# A phenylalanine loop and its charged neighbours: designing a minibinder for YqeC

The most distinctive feature of this site is a phenylalanine on a loop of the target. It offers a binder a greasy, aromatic surface, while lysines, arginines, a histidine and an aspartate surround it. The target is YqeC from Tepidiphilus, a probable selenium-dependent hydroxylase accessory protein, and the chain used here may be only one domain of it. The structures are computed, not measured, and so is every verdict on binding, which rests on how a structure prediction model scored the interface.

Target sequence: MEERTSALLEALDARRGILAAVGAGGKKTTLYQIFSAHPGRVALTTTTFITDFGPELGAEILIAPEDELEEKVRASRARKVAYATPSDKPGRVAAVSGERIARLHHEGRFDLTLVKADGARSRLLKAPAPHEPNLPEATDTVLLILSLQALGRPLSETIAHRPERVSALTGRALGEPVAIPDFVALYTHENGLLQGTSGKRAIPVLNMIDEDRLLSAARAIAEATLTACPRFERFVLTSLRRPGYLVEVVRR

Starting binder, 88 residues: GKPPLPTSKQVQQVVRLLRKANGDLDAMFQIVKDFMKKNGLEDAEALFDEMENKLLADDPEAAGDLSEEDKQLAKNLKEVREMFRAAQ

Modelled complex:
């Protein structure tokens, strides 16, 4: 007998497989919402250094060197597991290789494995460096996340990670207010959030639609993005302020 | 074809070496250069990005946990990154 799948899991194609988050503007929050909502056996891990997993996850937390980690994850019977390797900096954990993540997904019998695949320095927007993301090859679905809270704010290091790269991709000058076409460019440019995702399902996510008055701008971004990029079947609008995290799914 | 990316173990190793030389930009530059050569790393930008990922907060709640030593190290590493960019 199958459990009901939440609307969020359906929208993000997050029932099974390896799902990674790239971009900025609430990657941690988005992954945590999926993790919490999923009815099955779910893992959360990372391919880069991140802040320690918090107790709010309600997960068995496994931090060990990769050779010990594999045994611990395989032996675990918890529904919710967060795993990583140790960092010598307090309060941080270190990466698990993409090959190990794929192996642990299968051998750990996880329904879903969630991966944080790049850093964003707590910013609202991002353009990747050429080496980013560090995406497991076996990744099935990539969430491309930006925050609507950047709209109208001057393009700078305050709101964007790698603002010079954002400027190059979008044509928006540093210091000028971020506009709807800039979001569309970041989602659709081959060197934007799509970088490194060839052959995988990509789902654009616009986060922090925290008030009803923001919906028209969010829908304009979503509609233009779907028009510009045939790879996208849907565009997902999210907010921590809404029950179930999901605001709307925009389809072509 | 892509250059190998640094592992977390390699990043932690080089950061430990850099802490001992923190404040001496020329020594830090040489440490990074020698480390890359010894480990077959060709992408300096990737290495600097992963060192920053290790040292700096990735989200707002963690930003207040950064020690003064790590703030200074991250600041000095920005300068060393510029020295690598200037050197090609």
């Amino acid at each position: 007998m199958e459990e009901r799948t939440s609307a969020l899991l359906e929208a993000l194609d997050a029932r099974r497989g390896i799902l990674a988050a790239v971009g900025a503007g609430g990657k941690k929050t988005t992954l945590y919402q999926i993790f919490s909502a999923h009815p099955g056996r779910v893992a959360l891990t990372t391919t880069t250094f991140i802040t320690d997993f918090g107790p709010e996850l309600g997960a068995e937390i496994l931090i060990a060197p990769e050779d010990e980690l594999e045994e611990k994850v395989r032996a675990s019977r918890a529904r919710k597991v967060a795993y990583a390797t140790p960092s010598d900096k307090p309060g941080r954990v270190a990466a698990v290789s993409g090959e190990r993540i794929a192996r642990l997904h299968h051998e750990g019998r996880f329904d879903l494995t969630l991966v944080k695949a790049d850093g964003a320095r707590s910013r609202l927007l991002k353009a990747p460096a050429p080496h980013e993301p560090n995406l497991p090859e076996a990744t099935d679905t990539v969430l491309l996340i930006l925050s609507l809270q950047a709209l109208g704010r001057p393009l700078s290091e305050t709101i964007a990670h790698r603002p010079e790269r954002v400027s190059a991709l979008t044509g928006r000058a540093l210091g000028e207010p971020v506009a709807i076409p800039d979001f569309v460019a970041l989602y659709t440019h081959e060197n934007g959030l799509l970088q490194g995702t060839s052959g995988k399902r990509a789902i654009p996510v616009l986060n922090m639609i925290d008030e009803d008055r923001l919906l028209s701008a969010a829908r304009a971004i979503a509609e233009a993005t779907l028009t510009a990029c045939p790879r996208f079947e849907r565009f997902v609008l999210t907010s921590l302020r809404r029950p179930g995290y999901l605001v709307e799914v925009v389809r072509r | 074809g892509k250059p190998p990316l640094p592992t977390s173990k390699q990043v932690q190793q080089v950061v430990r070496l850099l802490r001992k030389a923190n404040g001496d930009l020329d020594a830090m530059f040489q440490i990074v250069k020698d480390f890359m050569k010894k480990n077959g790393l060709e992408d300096a930008e990737a290495l600097f990005d992963e060192m920053e990922n290790k040292l700096l907060a990735d989200d707002p709640e963690a930003a207040g946990d950064l020690s003064e030593e790590d703030k200074q190290l991250a600041k000095n590493l920005k300068e060393v990154r510029e020295m690598f960019r200037a050197a090609q």

The phenylalanine is the target's F49. In the starting model, binder residues S8, V11 and Q12 on helix 1 and N53 and K54 on helix 3 lay against it. Around them, binder acids paired with target bases: D49 with R162, E52 with R121, D58 with K116 and D70 with K89. Binder R16 reversed the pattern by pairing with the target's D88.

Each trial below altered the parent sequence, meaning the best design so far.

## Where helix 3 hands over to helix 4

Trial 1 made two substitutions, L56->A + P60->R. Binder L56, near the end of helix 3, made a backbone hydrogen bond to the target's R92, and P60, at the start of helix 4, rested against the target's S122. Once the pair was adopted, the binder was predicted to bind the target far more loosely, so the parent sequence stayed. The model found no reliable placement for either new residue. Arginine put positive charge near the target's R92 and R121, a plausible problem, but the two changes cannot be separated here.

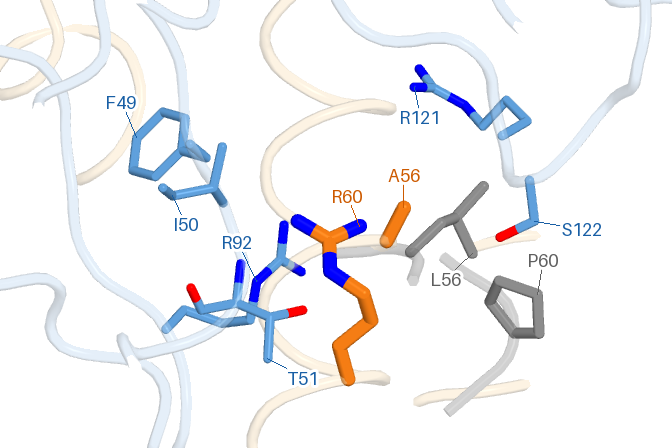
Close-up of L56->A + P60->R laid onto the earlier design's pose, with the old side chains gray, the new ones orange and target residues F49, I50, T51, R92, R121 and S122 blue. Here and below, any dashes link polar atoms that lie close in one sampled model; the discussion ignores those that don't recur across predictions.

Trial 2 was E52->Q. Binder E52, on helix 3, formed a salt bridge with the target's R121. The modelled E52->Q complex was seemingly a much weaker one, and the substitution was dropped. Q52 had no dependable position. Glutamine is similar in size but uncharged, so it could not keep the salt bridge, though that alone may not account for so large a predicted loss.

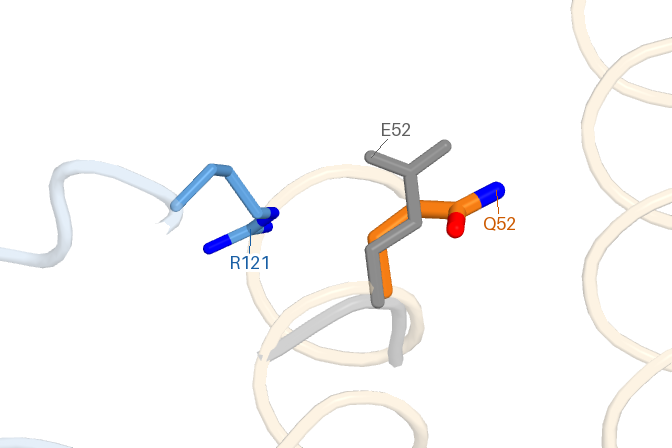
Close-up of E52->Q laid onto the earlier design's pose, with the target's R121.

Trial 3 returned to the start of helix 4 with P60->K, replacing the proline that rested against the target's S122. With the lysine in place, the binder was expected to grip the target far more loosely than the parent sequence did, and it was not kept. K60 could not be placed with confidence. As a single substitution, it strengthens the suspicion that positive charge is unwelcome beside the target's arginines.

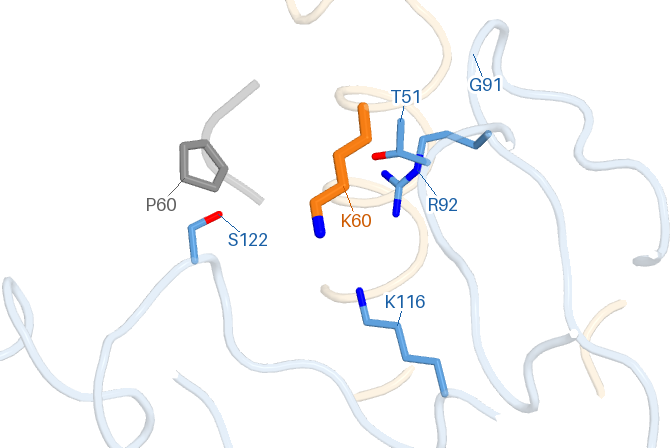
Close-up of P60->K laid onto the earlier design's pose, with target residues T51, G91, R92, K116 and S122.

Trial 4 was E52->F, which again replaced the partner of the target's R121, this time with an aromatic ring. The substitution seemed to leave predicted affinity about intact, and the parent sequence was retained. F52 only grazed R121, and binder L56 lost its backbone hydrogen bond to the target's R92. Phenylalanine is as uncharged as glutamine, so losing the salt bridge cannot by itself explain the poor forecast for E52->Q. The contacts do not resolve the difference.

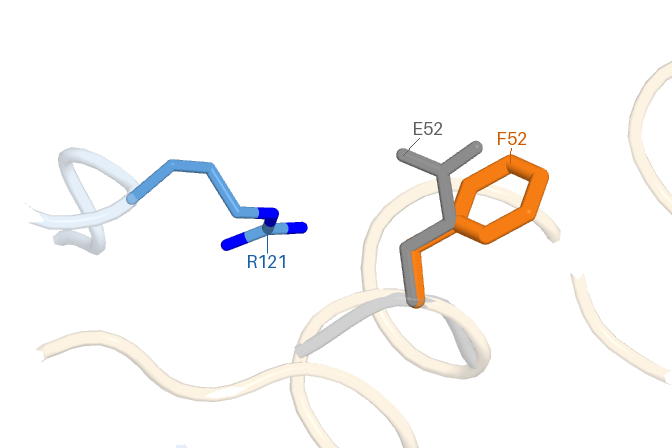
Close-up of E52->F, with the target's R121.

## From the target's lysine to its histidine

Trial 5 was D70->R. Binder D70, on helix 5, held a salt bridge with the target's K89. Once the arginine was adopted, the binder was predicted to bind far more loosely, and the parent sequence stood. R70 had no trustworthy pose. The likely reason is charge: an attractive pair became two positive groups that repel.

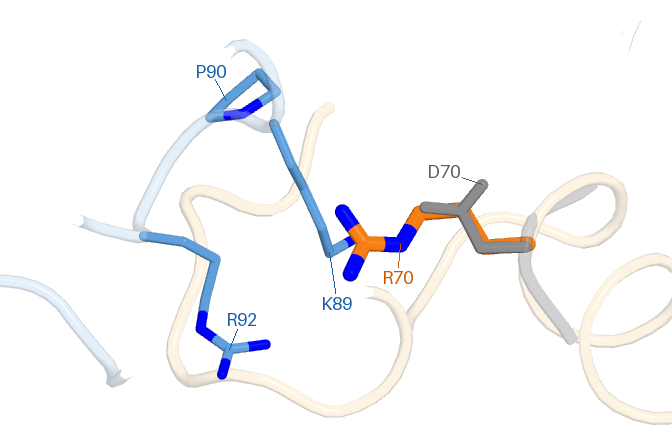
Close-up of D70->R laid onto the earlier design's pose, with target residues K89, P90 and R92.

Trial 6 was A46->E. Binder A46, on helix 3, sat against the target's H131. The modelled variant was seemingly a weaker binder, by a clear but not drastic margin, and was set aside. E46 still lay against H131, while binder A62 lost its contact with the target's T51. These contacts do not really explain the predicted drop.

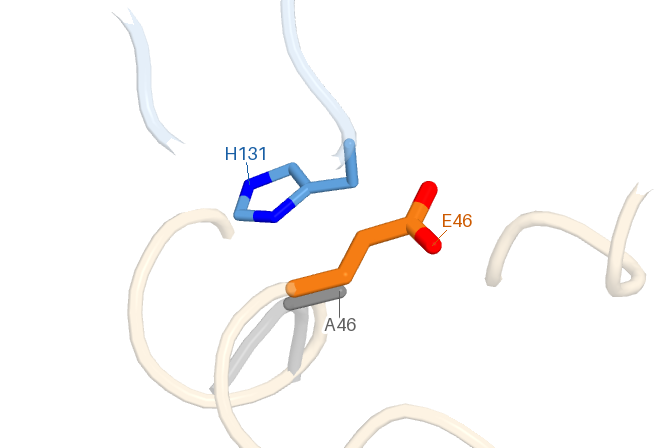
Close-up of A46->E, with the target's H131.

Trial 7 combined S8->W + L55->Y. Binder S8, on helix 1, touched F49 and hydrogen-bonded to the backbone of the target's A95. L55, on helix 3, made only light contact with the target's K89 and R92. With both substitutions, the binder was expected to hold the target far more loosely than the parent sequence, which was kept. Neither new side chain settled into a reliable position. Both are much bulkier than what they replaced, so crowding is possible, but the pair does not show which one mattered.

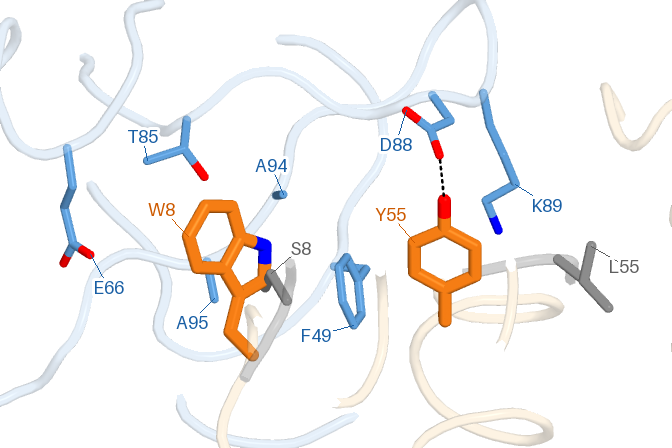
Close-up of S8->W + L55->Y, with target residues F49, E66, T85, D88, K89, A94 and A95.

## Helix 1, the connecting loop and helix 4

Trial 8 combined R16->K + A57->R. Binder R16, on helix 1, formed a salt bridge with the target's D88, while A57, in the loop after helix 3, lightly touched R92, R121 and S122. The pair seemed to diminish predicted affinity severely and was not carried forward. Neither residue had a confident placement. R16->K preserved the positive charge, whereas A57->R added one beside two target arginines. That makes A57->R the likelier suspect, but no more than that.

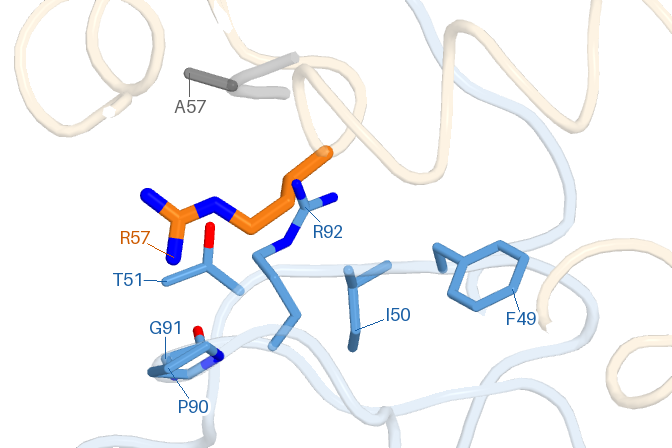
Close-up of A57->R from the R16->K + A57->R variant, laid onto the earlier design's pose, with target residues F49, I50, T51, P90, G91 and R92.

Trial 9 combined A62->P + D70->S. Binder A62, on helix 4, rested against the target's T51, and D70 paired with K89. Once both were changed, the binder was predicted to bind far more loosely, and the parent sequence remained. The pose shifted, and neither P62 nor S70 kept a steady contact. Binder Q12 also lost S87, N53 lost F49 and D59 lost its salt bridge with K28. Uncharged serine cannot replace the salt bridge to K89, but the proline's share is unknown.

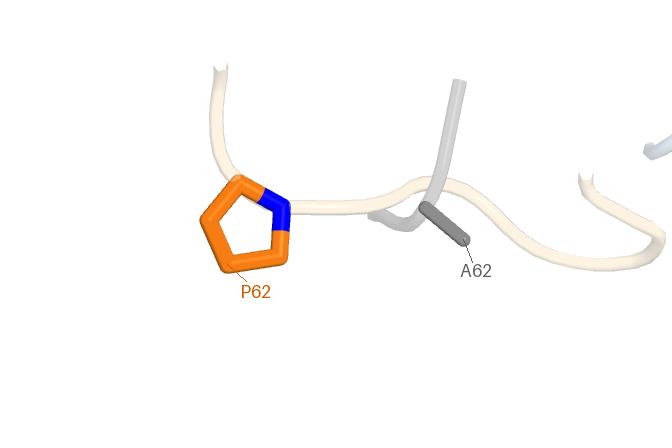
Close-up of A62->P from the A62->P + D70->S variant, with the old binder laid onto the new pose and no target residue close enough to be drawn.

Trial 10 was P60->T, at the proline beside the target's S122. The modelled variant was seemingly about equal to the parent sequence as a binder, and the proline was retained. T60 lightly touched R92 and S122. Binder E61 gained a salt bridge with the target's R123, while A62 lost T51. Threonine is small and uncharged, which may be why it was tolerated where lysine was not.

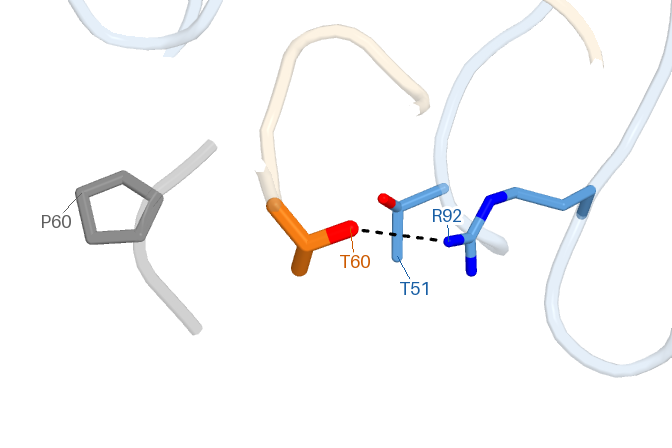
Close-up of P60->T, with the old binder laid onto the new pose and target residues T51 and R92.

## Helix 1 against the phenylalanine

Trial 11 tested S8->W alone, removing the serine that touched F49 and hydrogen-bonded to the backbone of A95. With tryptophan there, the binder was expected to grip the target far more loosely than before, so serine stayed. W8 did find neighbours, lying against the target's F49, E66, A94 and A95. But binder Q12 lost S87 and D88, and A62 lost T51. The larger ring probably claimed its own contacts at the expense of those nearby.

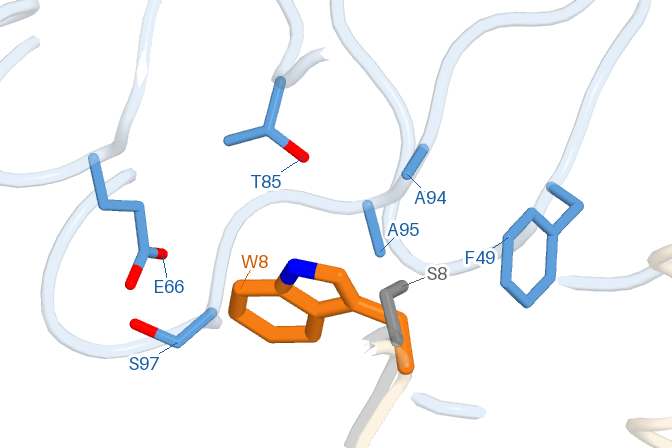
Close-up of S8->W, with target residues F49, E66, T85, A94, A95 and S97.

Trial 12 was K9->A. Binder K9, next along helix 1, had no steady contact with the target. The substitution seemed to enhance predicted affinity by a clear margin, and K9->A became part of the parent sequence. A9 made no steady contact either. Q12 gained a hydrogen bond to the target's S87, while A62 lost T51. That exchange offers only a partial explanation.

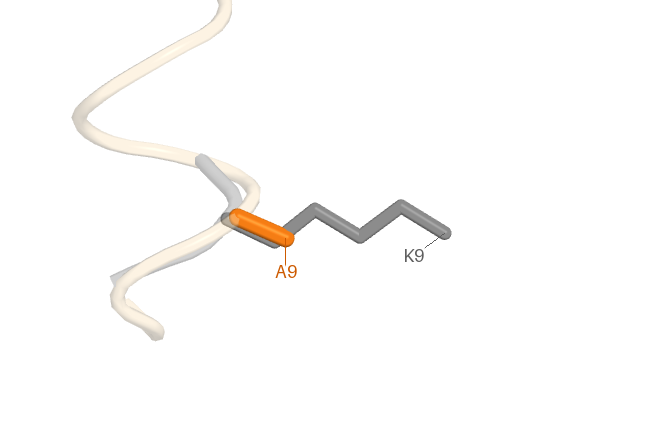
Close-up of K9->A, with no target residue close enough to be drawn.

## The loop, helix 3 and the threonine beside F49

Trial 13 was A57->Q. In the new parent sequence, binder A57 lightly touched the target's R92 and R121. Once glutamine was adopted, the binder was predicted to bind more loosely, and alanine was kept. Q57 lightly touched R92, R121 and S122. The extra size apparently bought no firm contact in return.

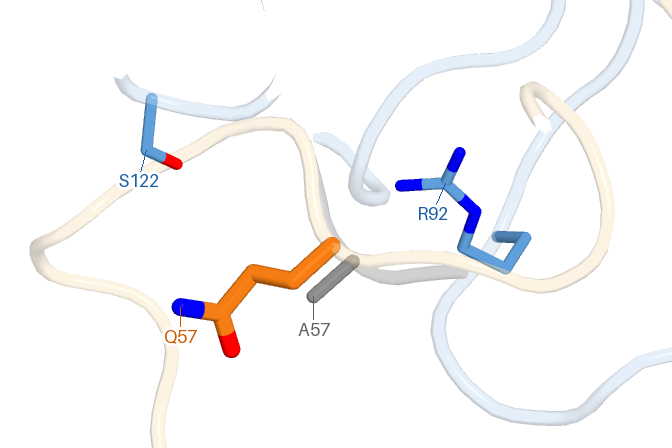
Close-up of A57->Q, with target residues R92 and S122.

Trial 14 was E50->L. Binder E50, on helix 3, hydrogen-bonded to the target's T48. The modelled variant was seemingly a weaker binder, and the parent sequence stayed. L50 brushed F49 but, being nonpolar, could not replace the side-chain hydrogen bond to T48. Elsewhere, binder L5 gained contact with H131, and D58 gained hydrogen bonds to the backbones of R121 and S122. Q12 lost its hydrogen bond to S87. The gains did not offset the overall predicted loss.

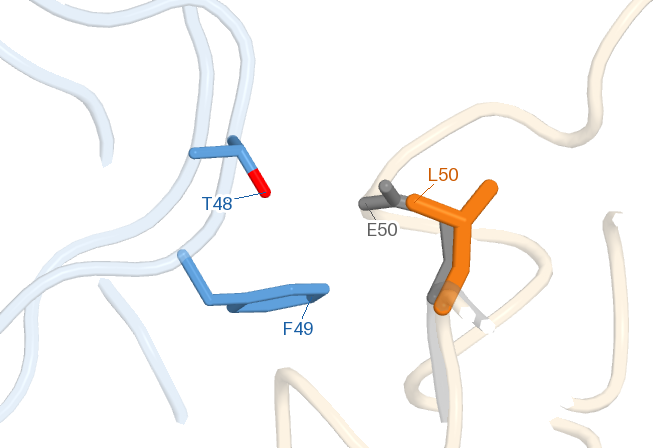
Close-up of E50->L, with target residues T48 and F49.

Trial 15 combined S8->W + A46->Y, at the serine touching F49 and the alanine against H131. With both in place, the binder was expected to hold the target far more loosely than the parent sequence, so neither was kept. Neither new ring had a reliable pose. S8->W alone had already been predicted to do severe harm, so the tyrosine's own effect stays hidden.

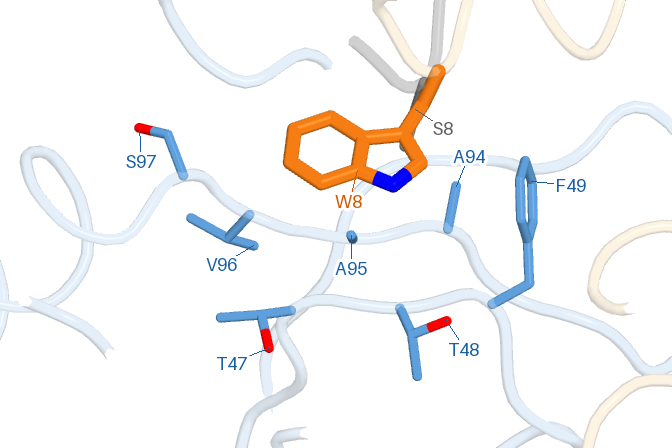
Close-up of S8->W from the S8->W + A46->Y variant, with target residues T47, T48, F49, A94, A95, V96 and S97.

Trial 16 combined R19->E + K54->A. Binder R19, on helix 1, had no steady target contact. K54, on helix 3, touched F49, formed a salt bridge with D88 and made a backbone hydrogen bond to R92. The pair seemed to enhance predicted affinity clearly, and both substitutions joined the parent sequence. E19 formed a salt bridge with the target's K89, and A54 still lay against F49. Three hydrogen bonds disappeared: Q12 to S87, E50 to T48 and the L56 backbone to R92. The new opposite-charge pair is a reasonable explanation, but the two changes were never separated.

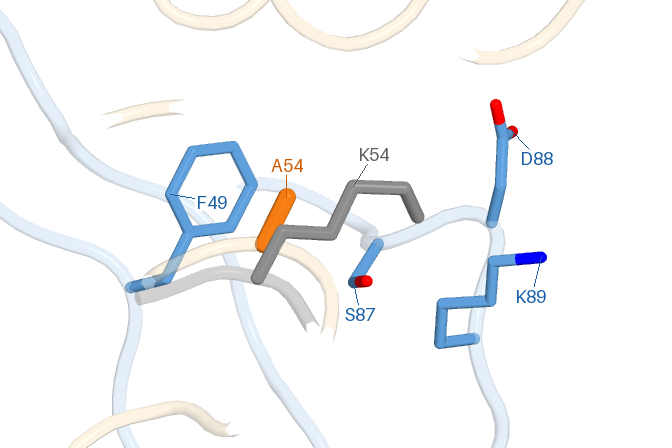
Close-up of K54->A from the R19->E + K54->A variant, with target residues F49, S87, D88 and K89.

## Helix 5, away from the contact surface

Trial 17 was K78->R. Binder K78, on helix 5, had no steady target contact. Once arginine was adopted, the binder was predicted to bind about as before, and lysine stayed. R78 made no steady contact either, though E50 regained its hydrogen bond to T48. Both side chains are positively charged, so a small effect is unsurprising.

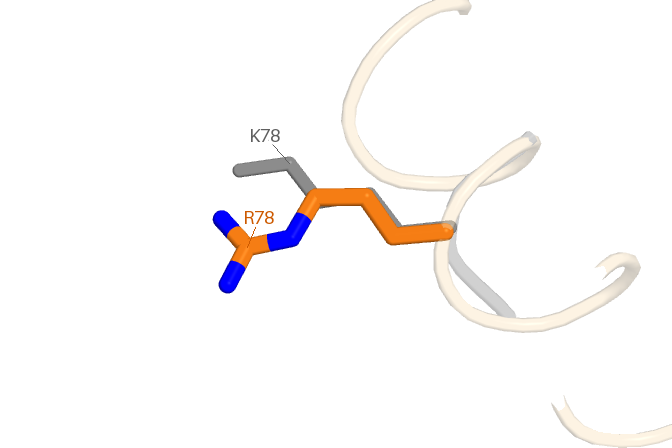
Close-up of K78->R, with no target residue close enough to be drawn.

Trial 18 was F84->W, also on helix 5 and also without steady target contact. The modelled variant was seemingly no different as a binder, and the parent sequence was unchanged. W84 stayed clear of the target. A57 gained contact with R92, while D58 lost a backbone hydrogen bond to S122. Swapping one aromatic residue for another away from the target had little to act on directly.

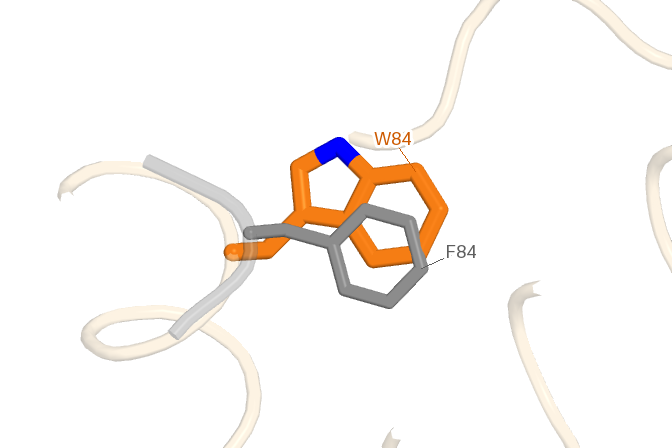
Close-up of F84->W, with no target residue close enough to be drawn.

The best design overall therefore carried K9->A, R19->E and K54->A, and was predicted to bind far more strongly than the starting binder.

Final binder: GKPPLPTSAQVQQVVRLLEKANGDLDAMFQIVKDFMKKNGLEDAEALFDEMENALLADDPEAAGDLSEEDKQLAKNLKEVREMFRAAQ

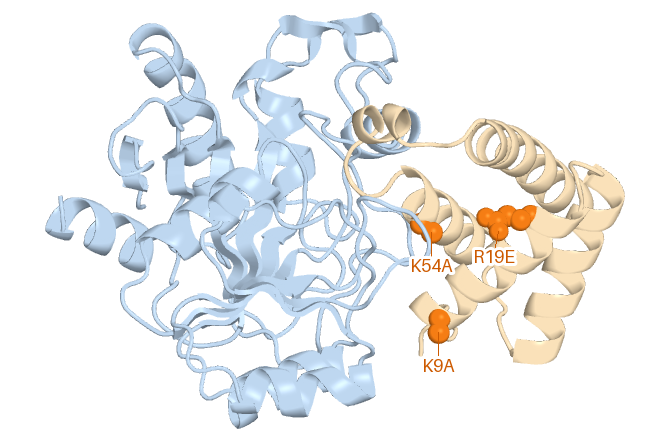
The whole final complex, with the target pale blue, the binder pale orange and the side chains that differ from the start shown as orange spheres.

## What this target wants from a binder

The predictions favor a close, modestly sized surface around the target's F49. In the final model, S8, V11, Q12, N53 and A54 surround it. Position 8 wants a small polar residue, since tryptophan fared badly alone and in both combinations. Alanine suffices at 54, at least alongside E19.

They also favor opposite charges. Acids at 19 and 70 suit the target's K89, and reversing the charge at 70 was predicted to be very costly. D49 and D58 face R162 and K116, and R16 faces D88. Those pairings look sensible, but D49 and D58 were never varied, and R16 was changed only together with A57. Position 52 is less settled: glutamate pairs with R121, yet phenylalanine was tolerated and glutamine was not.

Near the target's R92 and R121, position 60 favors proline or threonine over lysine, and probably over arginine too. Position 57 favors small alanine over glutamine. Alanine is also preferred to glutamate at 46, beside H131, and glutamate to leucine at 50, although its hydrogen bond to T48 does not seem essential.

Avoid bulky rings at 8 and added positive charge beside the target's arginines and lysine. Finally, residues without direct contact still deserve attention: K9->A was predicted to help, even though its contacts only partly show why.